A tyrosine on a loop marked one edge of the binding site on the target, a DUF2147 domain-containing protein from Hyphomicrobiales. The rest of the site combined largely hydrophobic strands with more polar loops and a helical stretch. All structures and binding effects described here were computed, not measured.

Target sequence: MSNLLRTIASVGVAALCGLAPVASYAATAQSLGTYQTTDRKMDFALALCGNSGKELCVTLAAARGDADTPQTHQFIGKYVVDHAKPSGKNTWKGSMTVQGYTMNGTLTLKPGVNFVMHGCAYVVVCNDFTLIPALQ

Starting minibinder: MKNLDDPKKLLETILEFVDKYEEKILKKLSKGERKVFEIQVKTLKRIKKDNKNGPISSSDKFILEMFGGPHYLALKKIVKQ

Structure prediction before any mutation:
């Protein structure tokens, strides 16, 4: 009796594995393309994300040559921008994080032309960093 | 300034400034700003160490341009106040 019950429970667990088509279909991020540093040694993947599909996520997608240091390599696949909030047409506000360092700012996309990260240090000093479209 | 034209000069300029004015900088920063400053100093020293034998790598140049330069300019304004 107890062996039979354990056997039946195991079969039930196997049936759950059969349900595993499973797919976690939550990830519907729409790609906005890949943008690079001007020397083309680092790639940043831009995507719309979030439940609304209107937030911006930016991932460090690749680093090459002398940009692929041990320090940079560990951040490949991680967010540089994590769910920035829309603030206008092709414009978002949020945090930018690189190697643990975070700045708040504004992100502006001109599709096929550039992607500009405008970040401010402390309160008063701001700078722009411009990425260009990846070569096809 | 010296940020985009010569990354090594920018790095050296920032580190000299921070070393010279560290006490005055810390005195004027809030607790949260001190944490950011400590991360900045640690990152700049790491960049100096990792690139001592050659040109600054493309990824470290990105960090200097995006973060190092603006923080230095902000700290200069804070020290002069």
């Amino acid at each position: 009796m107890s062996n039979l019950l354990r056997t039946i429970a195991s079969v039930g667990v196997a049936a759950l594995c059969g349900l595993a088509p499973v797919a976690s279909y939550a990830a519907t991020a729409q790609s906005l393309g890949t943008y690079q540093t001007t020397d083309r040694k680092m790639d940043f993947a831009l995507a719309l994300c979030g439940n609304s599909g209107k937030e911006l996520c930016v991932t460090l997608a690749a680093a090459r040559g002398d940009a692929d240091t041990p320090q940079t390599h560990q951040f490949i696949g991680k967010y540089v921008v994590d769910h920035a909030k829309p603030s206008g047409k092709n414009t978002w506000k949020g945090s930018m994080t690189v190697q643990g360092y975070t700045m708040n700012g504004t992100l502006t996309l001109k599709p096929g032309v550039n992607f500009v990260m405008h970040g401010c240090a402390y309160v008063v000093v701001c700078n722009d960093f411009t990425l260009i479209p990846a070569l096809q | 300034m010296k940020n985009l034209d010569d990354p090594k000069k920018l790095l050296e300029t920032i580190l000299e400034f921070v070393d010279k004015y560290e006490e005055k900088i810390l005195k004027k920063l809030s607790k949260g700003e001190r944490k950011v400053f400590e991360i900045q100093v640690k990152t700049l020293k790491r960049i100096k160490k990792d690139n001592k034998n050659g040109p600054i790598s493309s990824s470290d140049k990105f960090i200097l341009e995006m973060f190092g330069g603006p923080h230095y300019l902000a700290l200069k304004k804070i020290v002069k106040q």

The first step paired I63F with H71L, both in the binder's third helix, which supplied most of the interface. Ile63 had rested against target Gln99, and His71 against that loop tyrosine, Tyr122. The pair was predicted to be tolerated, with no real gain, so the starting design remained the running best. Phe63 reached target Val98 and Tyr101 while Leu71 stayed on Tyr122, perhaps an even trade of contacts.

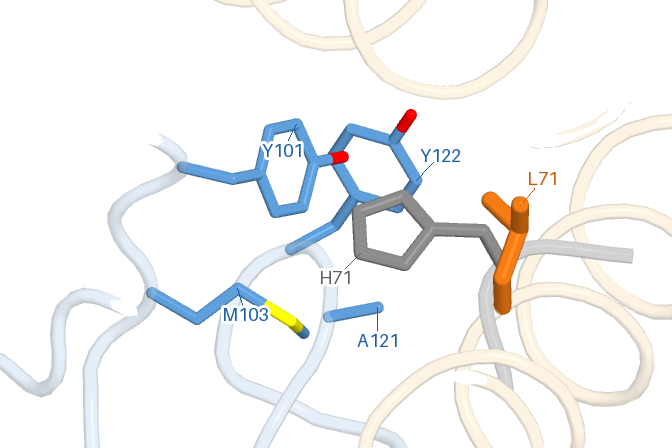
H71L beside target Tyr101, Met103, Ala121 and Tyr122, with the old side chain gray, the new one orange and target residues blue. Dashes in these pictures mark polar contacts in a single prediction; only those that persist from model to model count as bonds in the text.

P70R and L73Q came next, replacing third-helix residues that touched target Asn127 and Val125, respectively. These too were predicted to be tolerated, and were not kept. Arg70 hydrogen-bonded to the backbone of target Cys126, but Gln73 found no stable partner, so gain and loss may have cancelled.

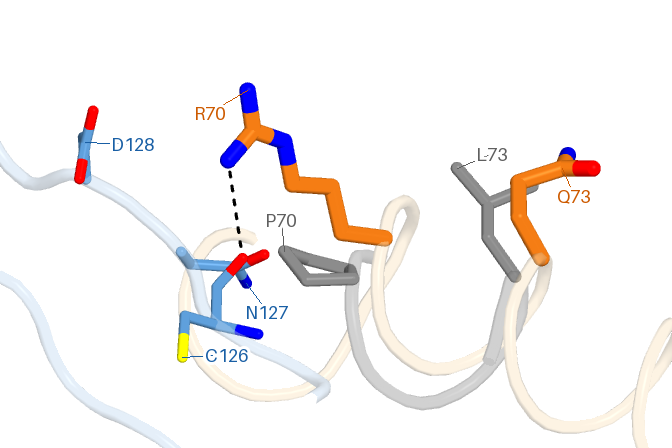
P70R and L73Q near target Cys126, Asn127 and Asp128, with the old binder laid onto the new pose.

The third step combined S58R and F67E in the same helix. Ser58 had hydrogen-bonded to target Asp39 and Asp66, while Phe67 lay against target Val98, Tyr101 and Met103. The combination was predicted to be damaging. No reliable pose emerged, but a charge on that hydrophobic patch, or a bulky arginine in serine's place, could plausibly have been responsible.

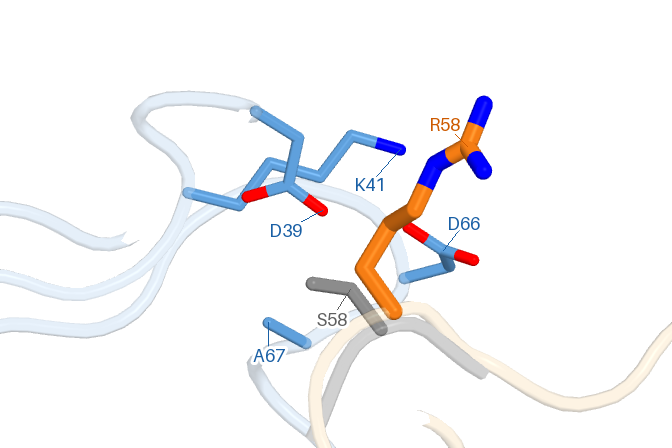
S58R near target Asp39, Lys41, Asp66 and Ala67, with the variant laid onto the earlier design's pose.

H71V then changed only the histidine touching target Tyr122. Predicted to be tolerated, it left the running best unchanged. Valine kept that contact, suggesting that this pose asked little of the histidine ring.

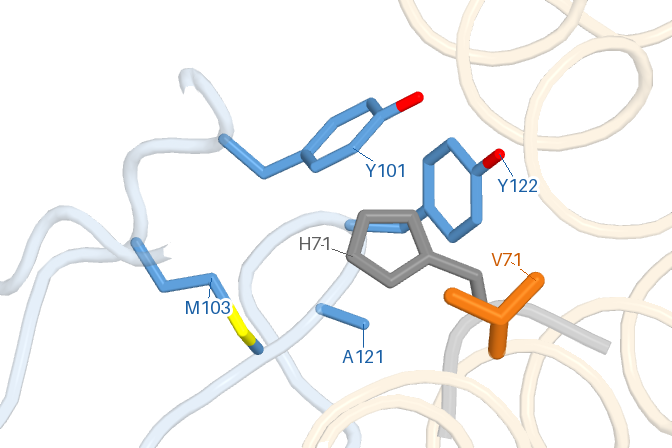
H71V beside target Tyr101, Met103, Ala121 and Tyr122.

In step five, S57M replaced a loop serine that grazed target Asp66 and Thr69, and F67L replaced the ring on target Val98, Tyr101 and Met103. The prediction was damaging, and the binder could not be placed with confidence. Leucine may have covered the patch less well than a flat ring, though its effect could not be separated from methionine's.

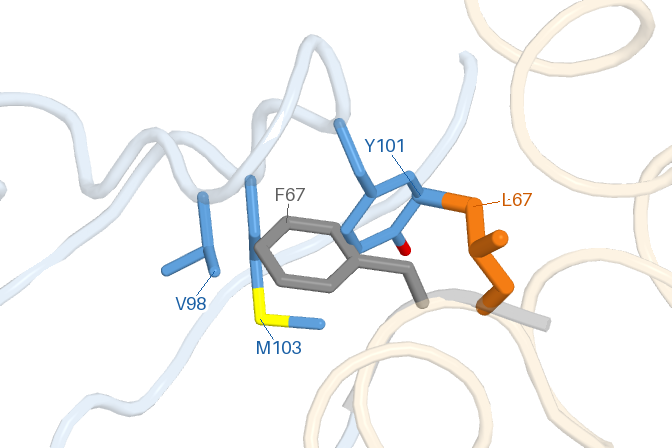
F67L beside target Val98, Tyr101 and Met103.

S59F altered a serine near the start of the third helix that hydrogen-bonded to target Thr72 and the backbone of Ala67. This substitution was predicted to be strongly advantageous and gave the new running best. Phe59 settled among target Met42, Leu60, Gln71, Thr72, Phe75 and Val98, and filling this largely hydrophobic pocket probably outweighed the lost hydrogen bonds. In the binder's second helix, Gln40 and Thr43 also gained hydrogen bonds to the target backbone at Gly100 and Gln99.

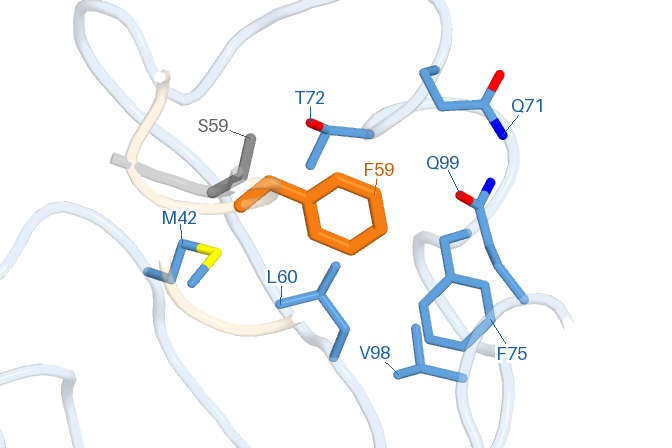
S59F among target Met42, Leu60, Gln71, Thr72, Phe75 and Val98.

On that background came T43S and P70V. Thr43 had touched target Tyr101 besides bonding to Gln99, and Pro70 had lain on target Met103 and Asn127. Together they were predicted to be severely damaging. Ser43 bonded to Tyr101 instead of the target backbone, and Val70 additionally reached target Ala121, Val125 and Cys126. The lost backbone bond or an altered helix shape may have cost more than the wider contact offered.

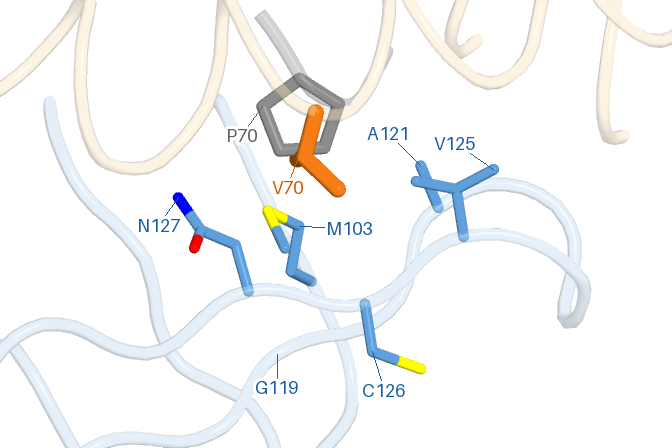
P70V near target Met103, Ala121, Val125, Cys126 and Asn127.

H71I revisited a histidine that by now touched target Tyr101, Met103, Ala121 and Tyr122 and hydrogen-bonded to the backbone of Thr102. The substitution was predicted to be very damaging. Isoleucine, whose side chain cannot hydrogen-bond, retained only Tyr101. Leucine and valine had been tolerated when His71 did less, so the histidine's value apparently depended on the pose that accompanied Phe59.

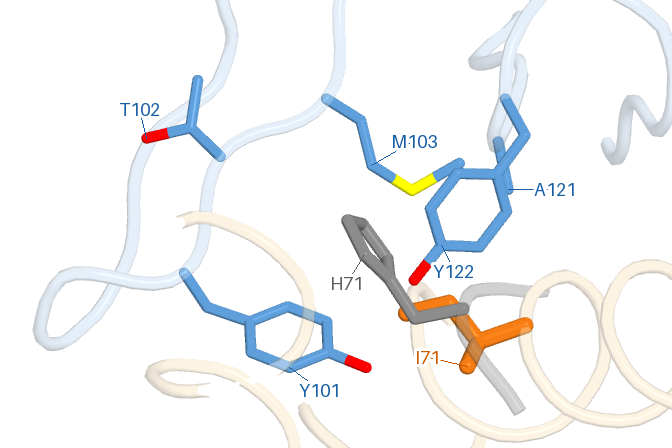
H71I beside target Tyr101, Thr102, Met103, Ala121 and Tyr122.

Step nine, R46Y, replaced a second-helix arginine that leaned on target Gln71 and hydrogen-bonded to Gln99. A strongly damaging effect was predicted. Tyr46 made no lasting target contact, probably because a rigid ring could not follow arginine's long, flexible reach.

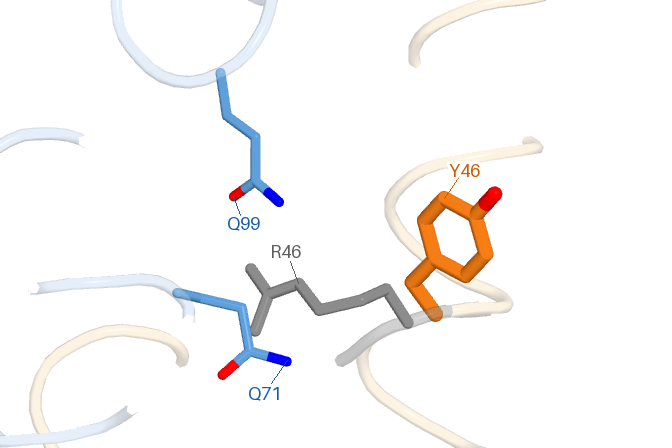
R46Y near target Gln71 and Gln99.

I39E and F59S followed, changing a second-helix isoleucine that brushed target Gln99 and Gly100, and the phenylalanine in the pocket by target Met42. The pair was predicted to be highly damaging and yielded no trustworthy pose. Emptying the pocket was a likely cause, but the starting design had docked with Ser59, so Glu39 probably contributed as well.

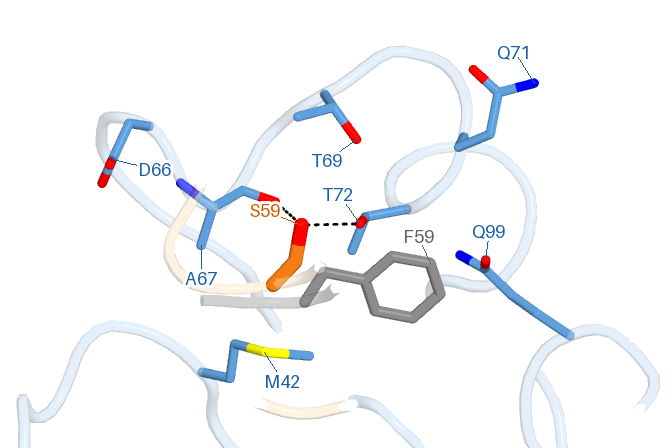
F59S near target Met42, Ala67, Gln71, Thr72 and Gln99.

Step eleven made I39Q at the same lightly engaged position, along with L75Y, where a third-helix leucine rested on target Tyr122. The result was predicted to be advantageous, and both substitutions entered the running best. Gln39 still only skimmed the target, whereas Tyr75 both lay against Tyr122 and hydrogen-bonded to it. That bond offered a plausible explanation, although this step isolated neither substitution.

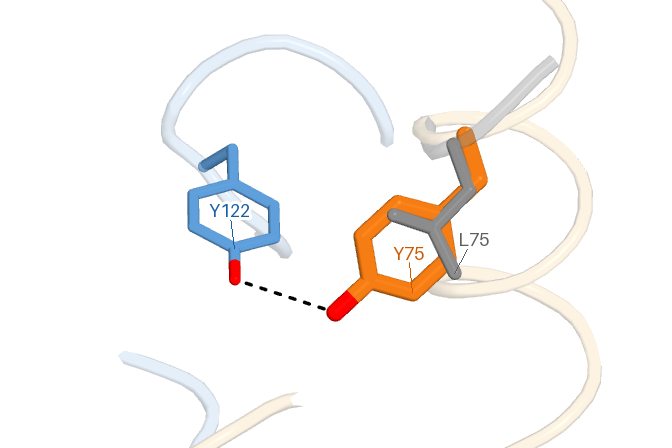
L75Y beside target Tyr122.

Next, Q39S shortened the glutamine near target Gln99 and Gly100, while F67W enlarged the ring set against target Met96, Val98, Tyr101, Thr102 and Met103. This was predicted to be severely damaging, with no dependable model of the complex. Tryptophan may have been too large. Every replacement of Phe67 so far had fared poorly, though always alongside another substitution.

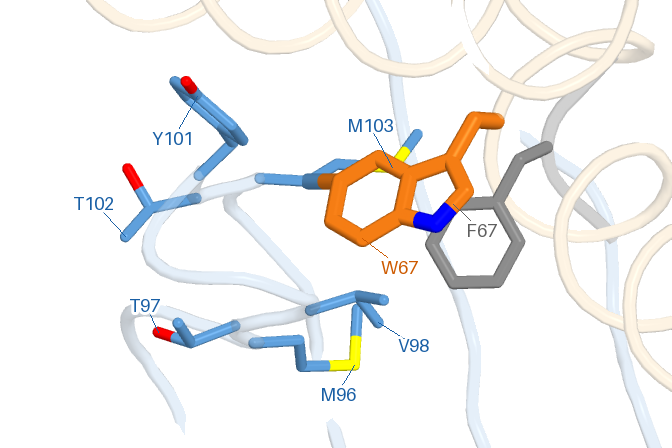
F67W among target Met96, Val98, Tyr101, Thr102 and Met103.

E12K reversed a charge on the binder's first helix, where the glutamate had no persistent target contact. It was predicted to be tolerated but was not carried forward. Lysine likewise stayed clear of the target, presumably too distant to matter.

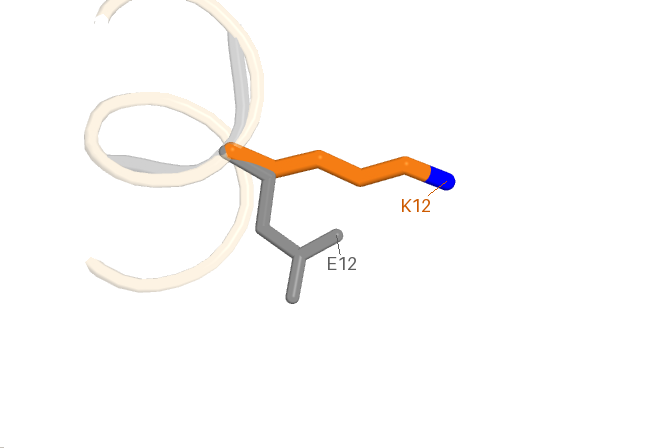
E12K, with no target residue close enough to be drawn.

Y75F removed just the hydroxyl from the binder tyrosine that touched and hydrogen-bonded to target Tyr122. The loss was predicted to be damaging. The ring still met Tyr122 but the bond was gone, which suggested that the hydroxyl itself contributed to predicted binding.

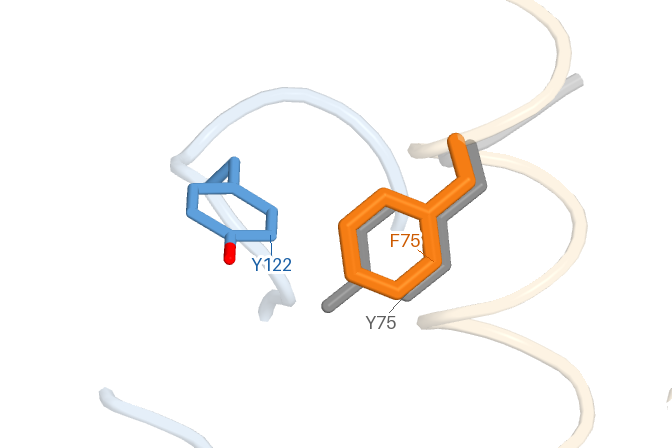
Y75F beside target Tyr122.

Q39H was then joined with E65M in the third helix. Gln39 had scarcely reached target Gln99 and Gly100, and Glu65 had bonded through its backbone to target Asn127. The prediction was strongly damaging. Yet His39 bonded to the backbone of target Gln99 and touched Gly100 and Tyr101, while Met65 kept the Asn127 bond and added target Phe129. Binder Thr43 lost its bond to Gln99, perhaps through competition with His39, but the contacts did not clearly explain so large a drop.

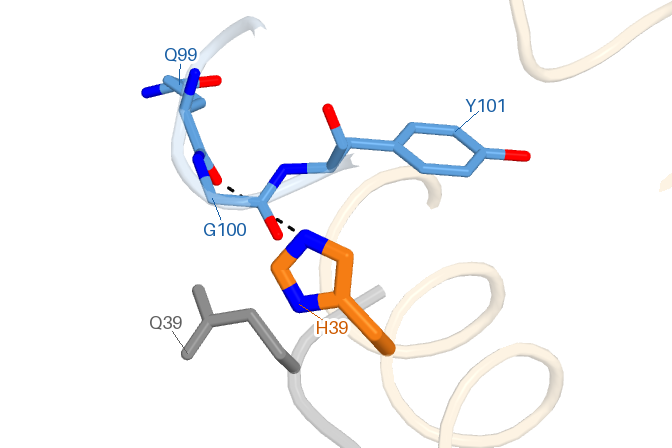
Q39H near target Gln99, Gly100 and Tyr101.

Step sixteen introduced S57N and M66N. The loop's Ser57 had only grazed target Asp66 and Thr69, while Met66, in the third helix, lay on target Met103, Met117 and Phe129. Predicted to be advantageous, this variant became the running best. Asn57 rested firmly on Asp66 and Thr69, and neighbouring Ser58 exchanged its bond to target Asp39 for bonds to Lys41 and Asp66. Asn66 kept only Phe129. A better fit to the polar loops may have outweighed the lost hydrophobic contact, but neither substitution was tested alone.

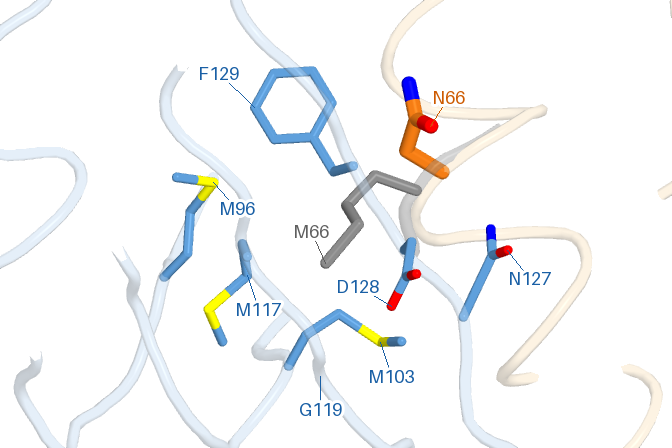
M66N near target Met96, Met103, Met117, Asn127 and Phe129.

That design was the best overall, carrying I39Q, S57N, S59F, M66N and L75Y. Its interface was modelled with confidence, and it was predicted to be far better than the start.

Final sequence: MKNLDDPKKLLETILEFVDKYEEKILKKLSKGERKVFEQQVKTLKRIKKDNKNGPINSFDKFILENFGGPHYLAYKKIVKQ

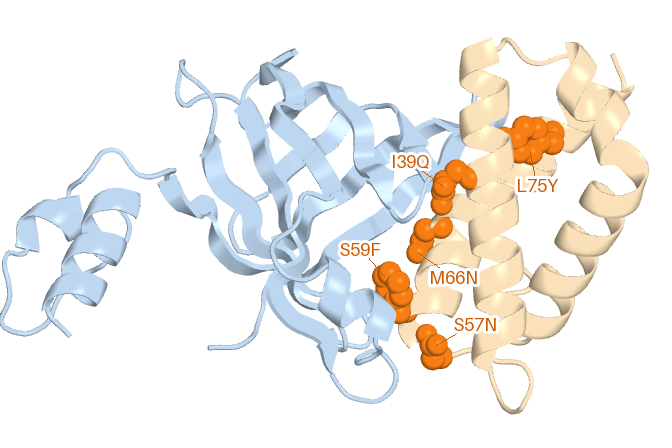
The whole final complex, with the target pale blue, the binder pale orange and side chains that differ from the start as orange spheres.

For this target, the predictions favored a helix presenting aromatic rings to the hydrophobic surface. Binder Phe59, in the pocket by target Met42, Thr72 and Val98, had the clearest support. Phe67 covered target Val98, Tyr101 and Met103, and Phe62, never varied, lay against target Phe44 and Phe129.

Around this core, they favored well-placed polar groups on the binder: Thr43 and Arg46 bonding to target Gln99, His71 to the backbone of target Thr102, and Tyr75 to target Tyr122. Asparagines at 57 and 66 were favored as a pair, with a small serine at 58 facing the polar loops.

The predictions argued against tyrosine at binder position 46, removing the hydroxyl at 75, and isoleucine at 71 once Phe59 was present. With less certainty, because the substitutions came in pairs, they also disfavored replacing Phe67, changing Thr43 and Pro70 together, or putting glutamate, serine or histidine at 39.